Successive mutants of a nanobody against a RelE/ParE family toxin

The target was a type II toxin-antitoxin system RelE/ParE family toxin from Nisaea: MKWRLEIDARAAKELRTFPADIKARILRIGELLTEFGPENVGQPHVRHLKDKLWEIRASGRDGIGRALYFITEGRRIVILSVFIKKTRKAPDRETAKAIKRMLDHG

The starting nanobody, numbered sequentially along its chain, was: QVQLAESGGGLVQPGGSLRLSCSASGGTSGIIVMGWYRQAPGKQRELVASILNNRKGPTNYADSVKGRFTISRDNVEKRVYLEMNNLKPEDTAVYYCNAFSDSGDYWGQGTQVTVSS

This is the structural model for those sequences.
């Protein structure tokens, strides 16, 4: 049974605004997860955050992109939210956003 | 910053075999994955096989080539091979070597494989 990469529609909208190199790298690392399975793709490309939530980290010329994802039934890898590192610290809104979206995917 | 050179393509009869080779040079220390894609006339480029550059070296194959093609690597020289056995006319395509690295995504110029009765 093959792994599948899915992107939450709201995350896909967020991703459209990214610099092309960061967007391409996020998607390519997501493809590695499907090609080899999530257990075979580790740091520095992905890391566990909490509970079911994982993070893709993608460096580009214009900053560091991050994509929060989870692994669910049916060998599905779902990207829930994407963001670029900000210059000042903010509340962990991106993690909270990803958790809310994760519940929609069951 | 990574240069890829393919070799080994050619004309072969159905049921035949070919071995493609790809060497990577330049900034190869950051290579994450190497693989082979192919593009037949009028079709989109598709993944054929890939191999992850870690200790295990896990491999992945398109369903259409499983059991017939084998990807392998020489980790020291950043070289990958594609052994293609039991070739079929539908395997006819230009085969491209690909390396995805910390510095970018790199492609060779391609090598033609033609399977014709």

All structures and outcomes below were computed, and none was confirmed by experiment.

The first mutant changed serine 50 to threonine, proline 58 to histidine and threonine 59 to tyrosine, all in the nanobody's CDR2, and the modelled complex seemed much more loosely bound. Ser50 had hydrogen-bonded to the target's Glu35, while Pro58 had rested against its Phe36 and Asn40. The mutant had no reliable placement, so the loss could not be traced to one replacement.

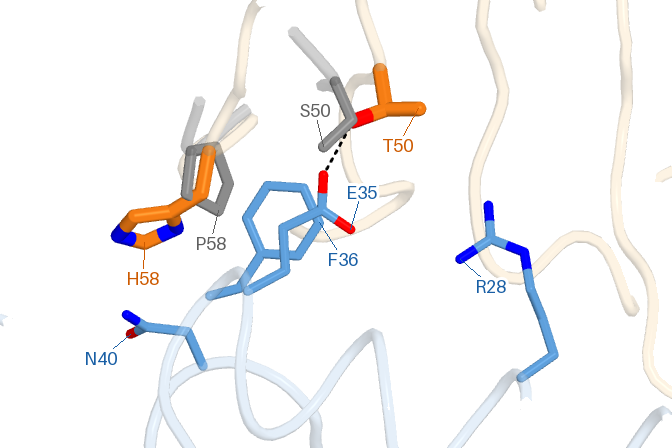
Proline 58 to histidine and serine 50 to threonine near target Glu35, Phe36 and Asn40, with old side chains gray, new ones orange and target residues blue. Only one of the repeated predictions is pictured each time, with dashes for its possible hydrogen bonds; the text follows the consensus of the predictions, so the two can differ.

Changing isoleucine 32 to arginine in CDR1, isoleucine 51 to tryptophan in CDR2 and glycine 104 to threonine in CDR3 gave what looked like a worse predicted binder. Arg32 kept isoleucine's contact with target His45, and Trp51 still only grazed target Phe36. Thr104 and Ser103 gained hydrogen bonds to target Arg25, but Ser101 and Asp102 lost theirs and Phe100 stopped packing against it. CDR3 apparently traded contacts without profit.

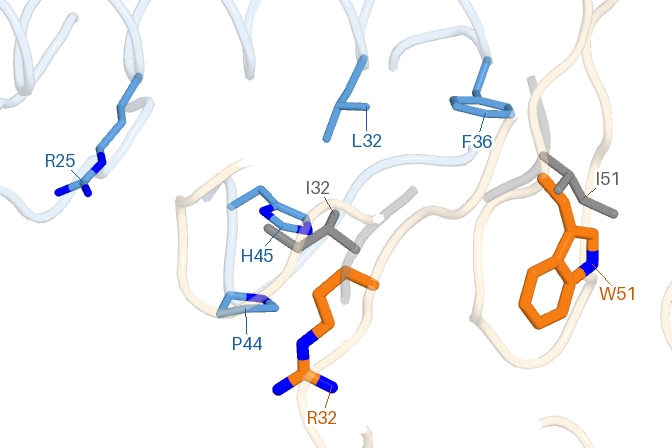
Isoleucine 32 to arginine and isoleucine 51 to tryptophan, with target Phe36 and His45.

Calculations indicated that valine 33 to aspartate, isoleucine 51 to tryptophan and phenylalanine 100 to tyrosine together strongly disfavored complex formation. No dependable pose emerged. Val33 had lain against the target's Leu32 and Phe36, and Phe100 against its Arg25, Arg28 and Leu32. A carboxylate on that greasy patch, near target Glu35, was one plausible problem.

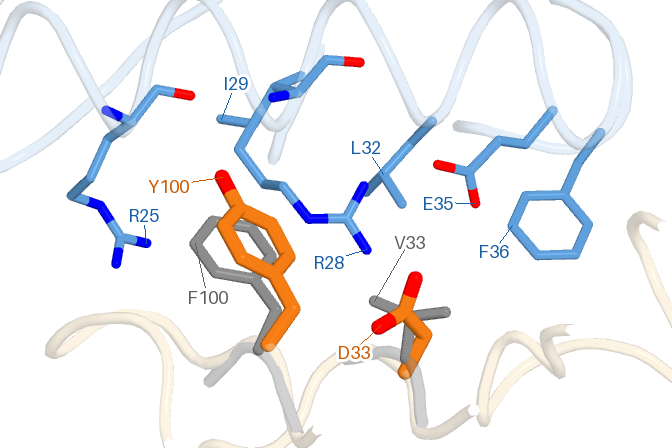
Phenylalanine 100 to tyrosine and valine 33 to aspartate, overlaid on the earlier pose near target Arg28, Leu32 and Phe36.

With serine 103 to valine alone, predicted recognition of the target was poorer than in the running best, still the starting design. This CDR3 position went from brushing target Arg25 to forming a backbone hydrogen bond with it, so the contacts did not explain the decline.

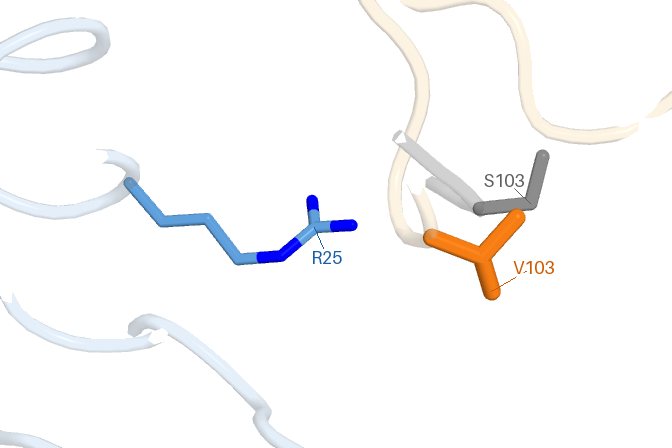
Serine 103 to valine beside target Arg25.

For isoleucine 32 to glycine, valine 33 to proline and proline 58 to serine, predicted affinity fell steeply, and the binding position became uncertain. The original residues had touched the target's His45, Leu32, Phe36 and Asn40. Glycine removes a side chain and proline constrains the backbone, so CDR1 may have lost both contact surface and shape.

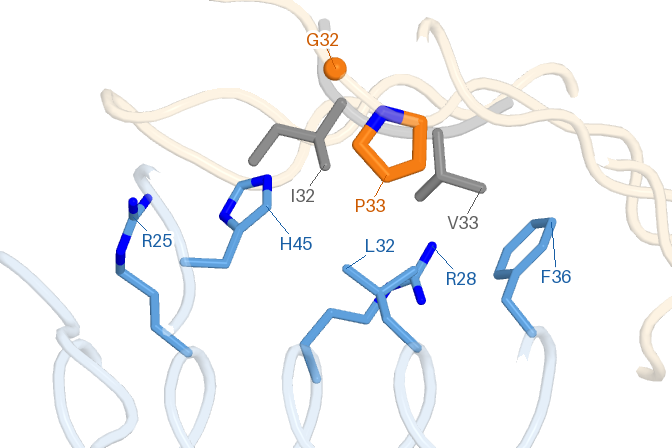
Valine 33 to proline and isoleucine 32 to glycine, with target Leu32, Phe36 and His45.

With serine 50 to methionine, the modelled complex seemed far more loosely bound. Methionine packed against target Glu35 and Phe36, and the framework's Asn60 gained a hydrogen bond to Glu35, but serine's own bond to it disappeared. In this background, the new contacts apparently could not make up for that hydroxyl beside the acid.

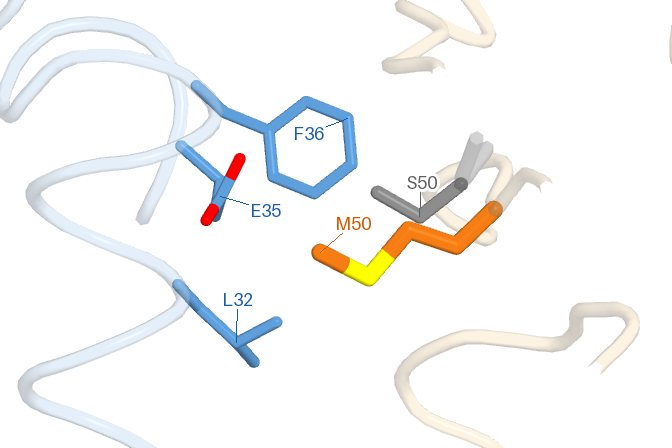
Serine 50 to methionine, with target Leu32, Glu35 and Phe36.

The mutant combining isoleucine 32 to tyrosine, valine 33 to arginine and asparagine 54 to threonine looked like a better predicted binder and became the running best. Where isoleucine had reached only target His45, the larger tyrosine ring also covered Arg28, Ile29 and Leu32. Arg33 kept the packing on target Leu32 and Phe36 and added a salt bridge to Glu35, a natural job for a long side chain with a charged tip. Thr54 stayed peripheral. The pose shifted, bringing Leu52 onto target Leu32 and Val41, and Phe100 onto Glu31, while some contacts with Arg25 and Phe36 were lost. The CDR1 pair seemed the likeliest source of the gain, although neither replacement was tried alone.

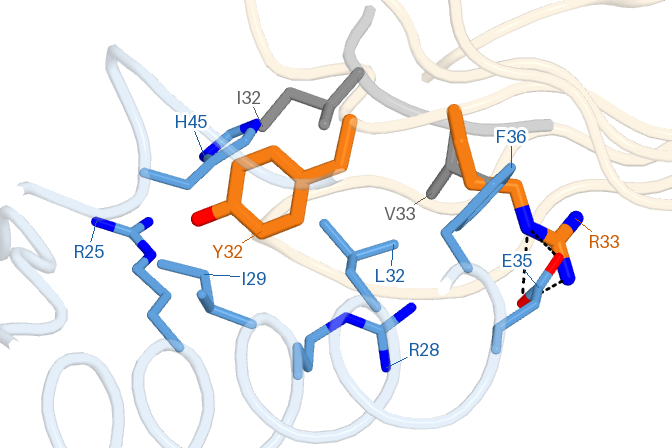
Isoleucine 32 to tyrosine and valine 33 to arginine, with target Arg28, Ile29, Leu32, Glu35, Phe36 and His45.

On that new background, leucine 52 to tyrosine, threonine 54 to methionine and serine 101 to glutamate were calculated to disfavor complex formation heavily, leaving no trustworthy pose. Leu52 had fitted against the target's Leu32, Phe36 and Val41, where a bulkier ring with a hydroxyl might not have had room. Ser101 had also supplied a backbone hydrogen bond to target Arg28.

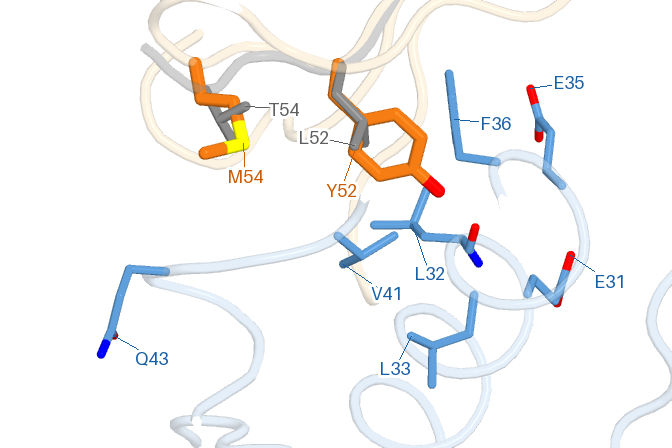
Leucine 52 to tyrosine and threonine 54 to methionine, overlaid on the earlier pose near target Leu32, Phe36, Val41 and Gln43.

With glycine 30 to arginine, arginine 33 to threonine and aspartate 105 to glutamate, predicted recognition was much poorer, and the nanobody could not be placed with confidence. Gly30 had made no lasting contact, but Arg33 and Asp105 had formed salt bridges with target Glu35 and Arg28, respectively. Threonine could not preserve the first, and the longer glutamate may have disturbed the second.

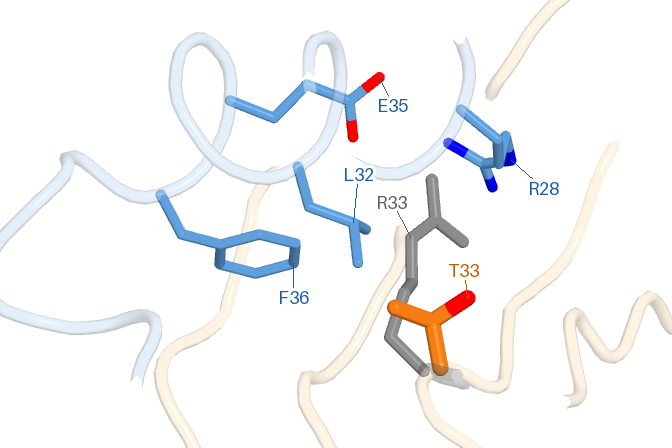
Arginine 33 to threonine, with target Leu32, Glu35 and Phe36.

Predicted affinity dropped sharply for arginine 33 to serine, leucine 52 to phenylalanine and threonine 54 back to asparagine. Again the pose was unresolved. Serine lacked arginine's charge and reach, while phenylalanine enlarged a neighbor that shared target Leu32 and Phe36 with it. Either could have upset the fit.

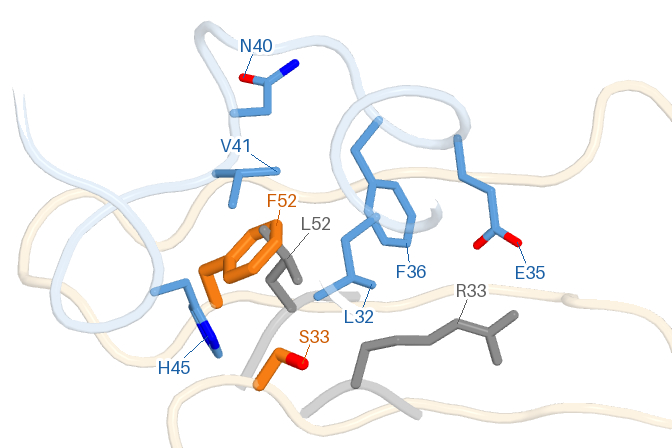
Leucine 52 to phenylalanine and arginine 33 to serine, with target Leu32, Glu35, Phe36 and Val41.

With serine 50 to methionine, now alongside Tyr32, Arg33 and Thr54, the modelled complex seemed more tightly bound, and this mutant became the running best. Methionine again exchanged the hydrogen bond to target Glu35 for packing on Glu35 and Phe36, and Asn60 bonded to the Glu35 backbone. The gain came even though Ser101, Gly104 and Asp105 lost their bonds to target Arg28. Why did the same replacement hurt earlier? Possibly Arg33 now satisfied the charge on Glu35, freeing position 50 for hydrophobic packing.

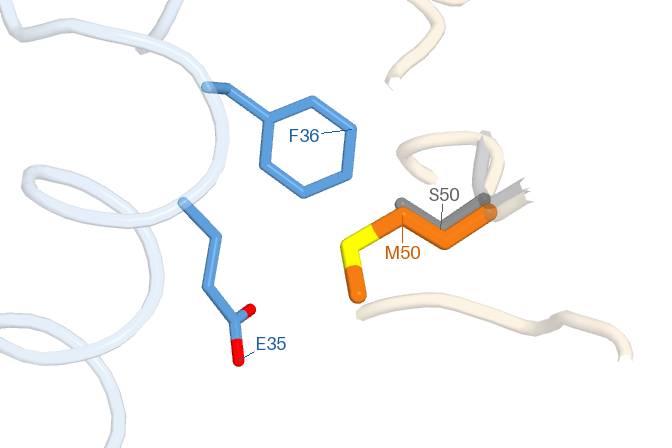
Serine 50 to methionine beside target Glu35 and Phe36.

Tyrosine 32 to aspartate, methionine 50 back to serine and glycine 104 to aspartate gave what looked like a far worse predicted binder. Asp32 hydrogen-bonded to target His45 but abandoned Arg28, Ile29 and Leu32. Ser50 recovered its bond to target Glu35, and Asp104 and Asp105 paired with target Arg25 and Arg28. However, the pose moved, Leu52 left target Leu32 and Val41, and Arg33 came close to the like-charged target Arg28. The added polar bonds apparently could not offset that repulsion and the lost packing.

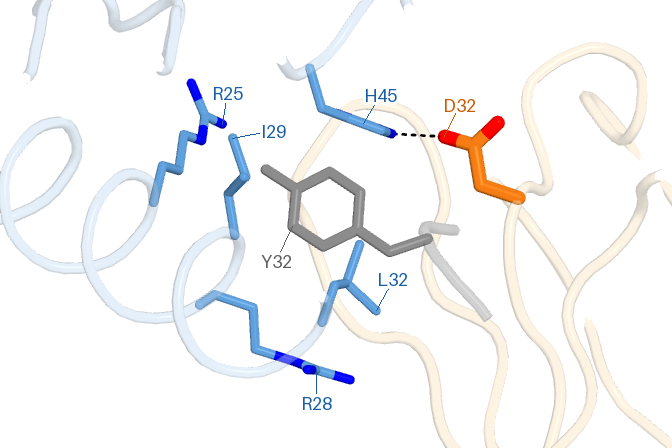
Tyrosine 32 to aspartate, with target Arg28, Ile29, Leu32 and His45.

The calculations indicated that threonine 54 to phenylalanine, threonine 59 to valine and serine 101 to tryptophan strongly disfavored the complex. Positions 54 and 59 still only skimmed the target. Trp101 gained a backbone hydrogen bond to target Arg28, and Asp102 swapped its backbone bond to target Arg25 for a salt bridge. These modest changes did not account for so large a loss.

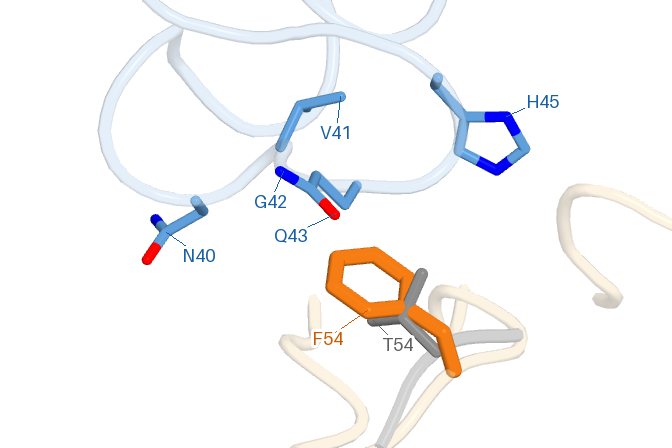
Threonine 54 to phenylalanine, with target Asn40, Gly42, Gln43 and His45.

In the mutant with tyrosine 32 to asparagine, methionine 50 to glutamine and serine 103 to aspartate, predicted recognition was far below that of the running best, with no credible pose. Ser103 had been marginal, but Tyr32 and Met50 had together covered the target's Ile29, Leu32 and Phe36. Polar amides were probably poor substitutes on that hydrophobic surface.

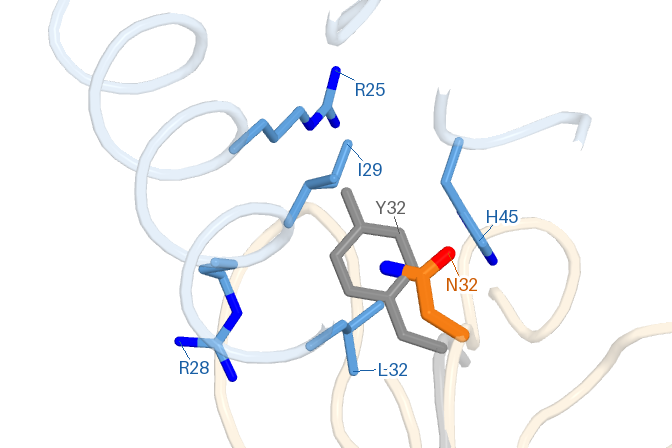
Tyrosine 32 to asparagine, with target Arg28, Ile29, Leu32 and His45.

Predicted affinity improved with arginine 55 to proline, proline 58 to serine and serine 101 to threonine, and all three were carried forward. Ser58 kept the packing on target Asn40 and added a hydrogen bond to its backbone, which proline could not donate. Pro55 only brushed target Gln43, but neighboring Lys56 now bonded to the backbone of target Glu39 and lay against Asn40 and Gly42. Moving the proline may have reshaped CDR2 to suit this edge of the site. Thr101 gained a backbone bond to target Arg28 as Asp102 lost one to Arg25, and the individual contributions remained unknown.

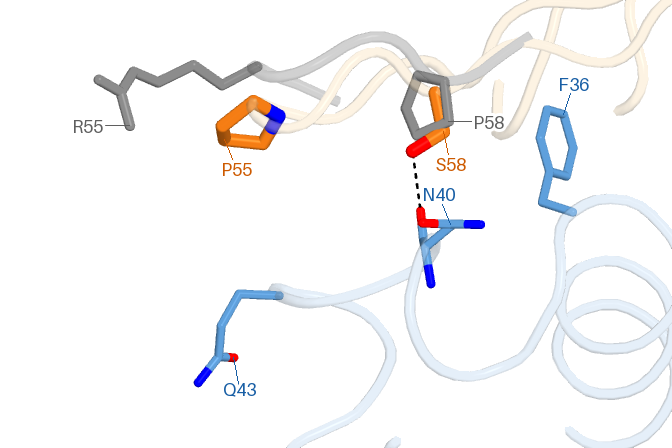
Proline 58 to serine and arginine 55 to proline, with target Phe36, Asn40 and Gln43.

With tyrosine 32 to asparagine, lysine 56 to arginine and glycine 104 to alanine, the modelled complex seemed much looser and had no settled pose. Besides removing the tyrosine ring, this mutant altered Lys56, which had bonded to target Glu39, and Gly104, whose backbone had bonded to target Arg28. Even these conservative replacements might have disrupted the loops.

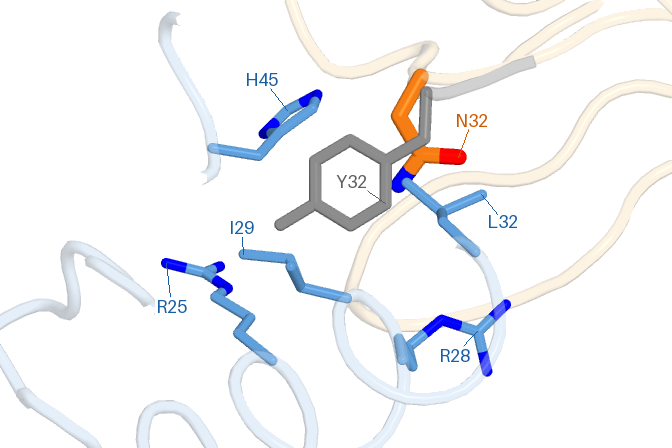
Tyrosine 32 to asparagine, overlaid on the earlier pose near target Arg28, Ile29, Leu32 and His45.

Tyrosine 32 to histidine, methionine 50 to valine and serine 58 to leucine yielded a much worse predicted binder, whose placement was unreliable. Histidine is smaller and more polar than tyrosine, valine may have been too short to reach target Phe36, and leucine lacked the hydroxyl that serine offered near target Asn40.

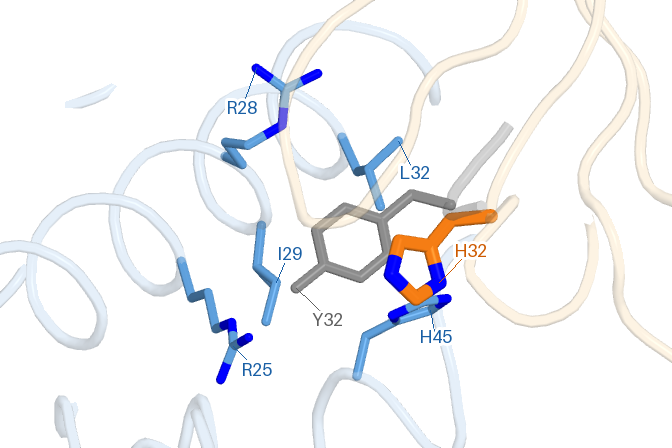
Tyrosine 32 to histidine, with target Arg28, Ile29, Leu32 and His45.

The best design overall carried Tyr32, Arg33, Met50, Thr54, Pro55, Ser58 and Thr101. It had a confidently modelled interface and was predicted to bind far better than the starting nanobody.

Its sequence was: QVQLAESGGGLVQPGGSLRLSCSASGGTSGIYRMGWYRQAPGKQRELVAMILNTPKGSTNYADSVKGRFTISRDNVEKRVYLEMNNLKPEDTAVYYCNAFTDSGDYWGQGTQVTVSS

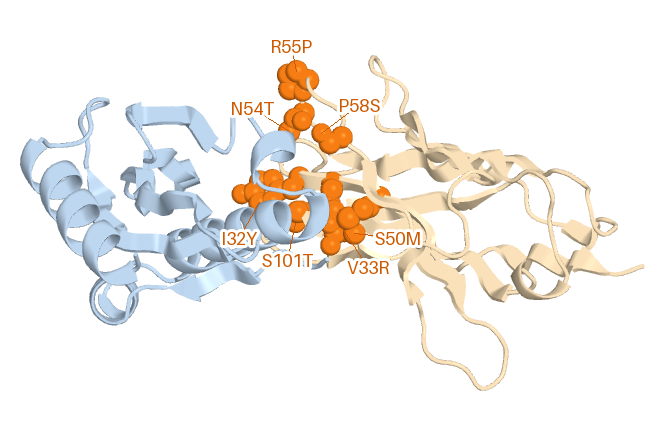
The whole final complex, with the target pale blue, the nanobody pale orange and side chains that differ from the start as orange spheres.

The predictions favored covering the target's helical patch of Ile29, Leu32, Phe36 and Val41 with well-fitted nanobody side chains: a broad aromatic at 32, leucine at 52 and phenylalanine at 100. They favored a long, positive residue at 33 to cross that patch and pair with target Glu35, and methionine at 50 only in the background containing that arginine. Around the rim, Lys56, Ser58 and Asn60 supplied hydrogen bonds to the target backbone, while CDR3 held target Arg28 through the backbones of Thr101 and Gly104 and an acid at 105.

The predictions disfavored mutants that replaced Tyr32 with a smaller polar residue, shortened Arg33 or put an aromatic at 52, although all of those carried other replacements too. Extra bonds to target Arg25 did not rescue any mutant, so the modelled preference was to preserve the central packing and the Glu35 salt bridge before adding contacts at the edges.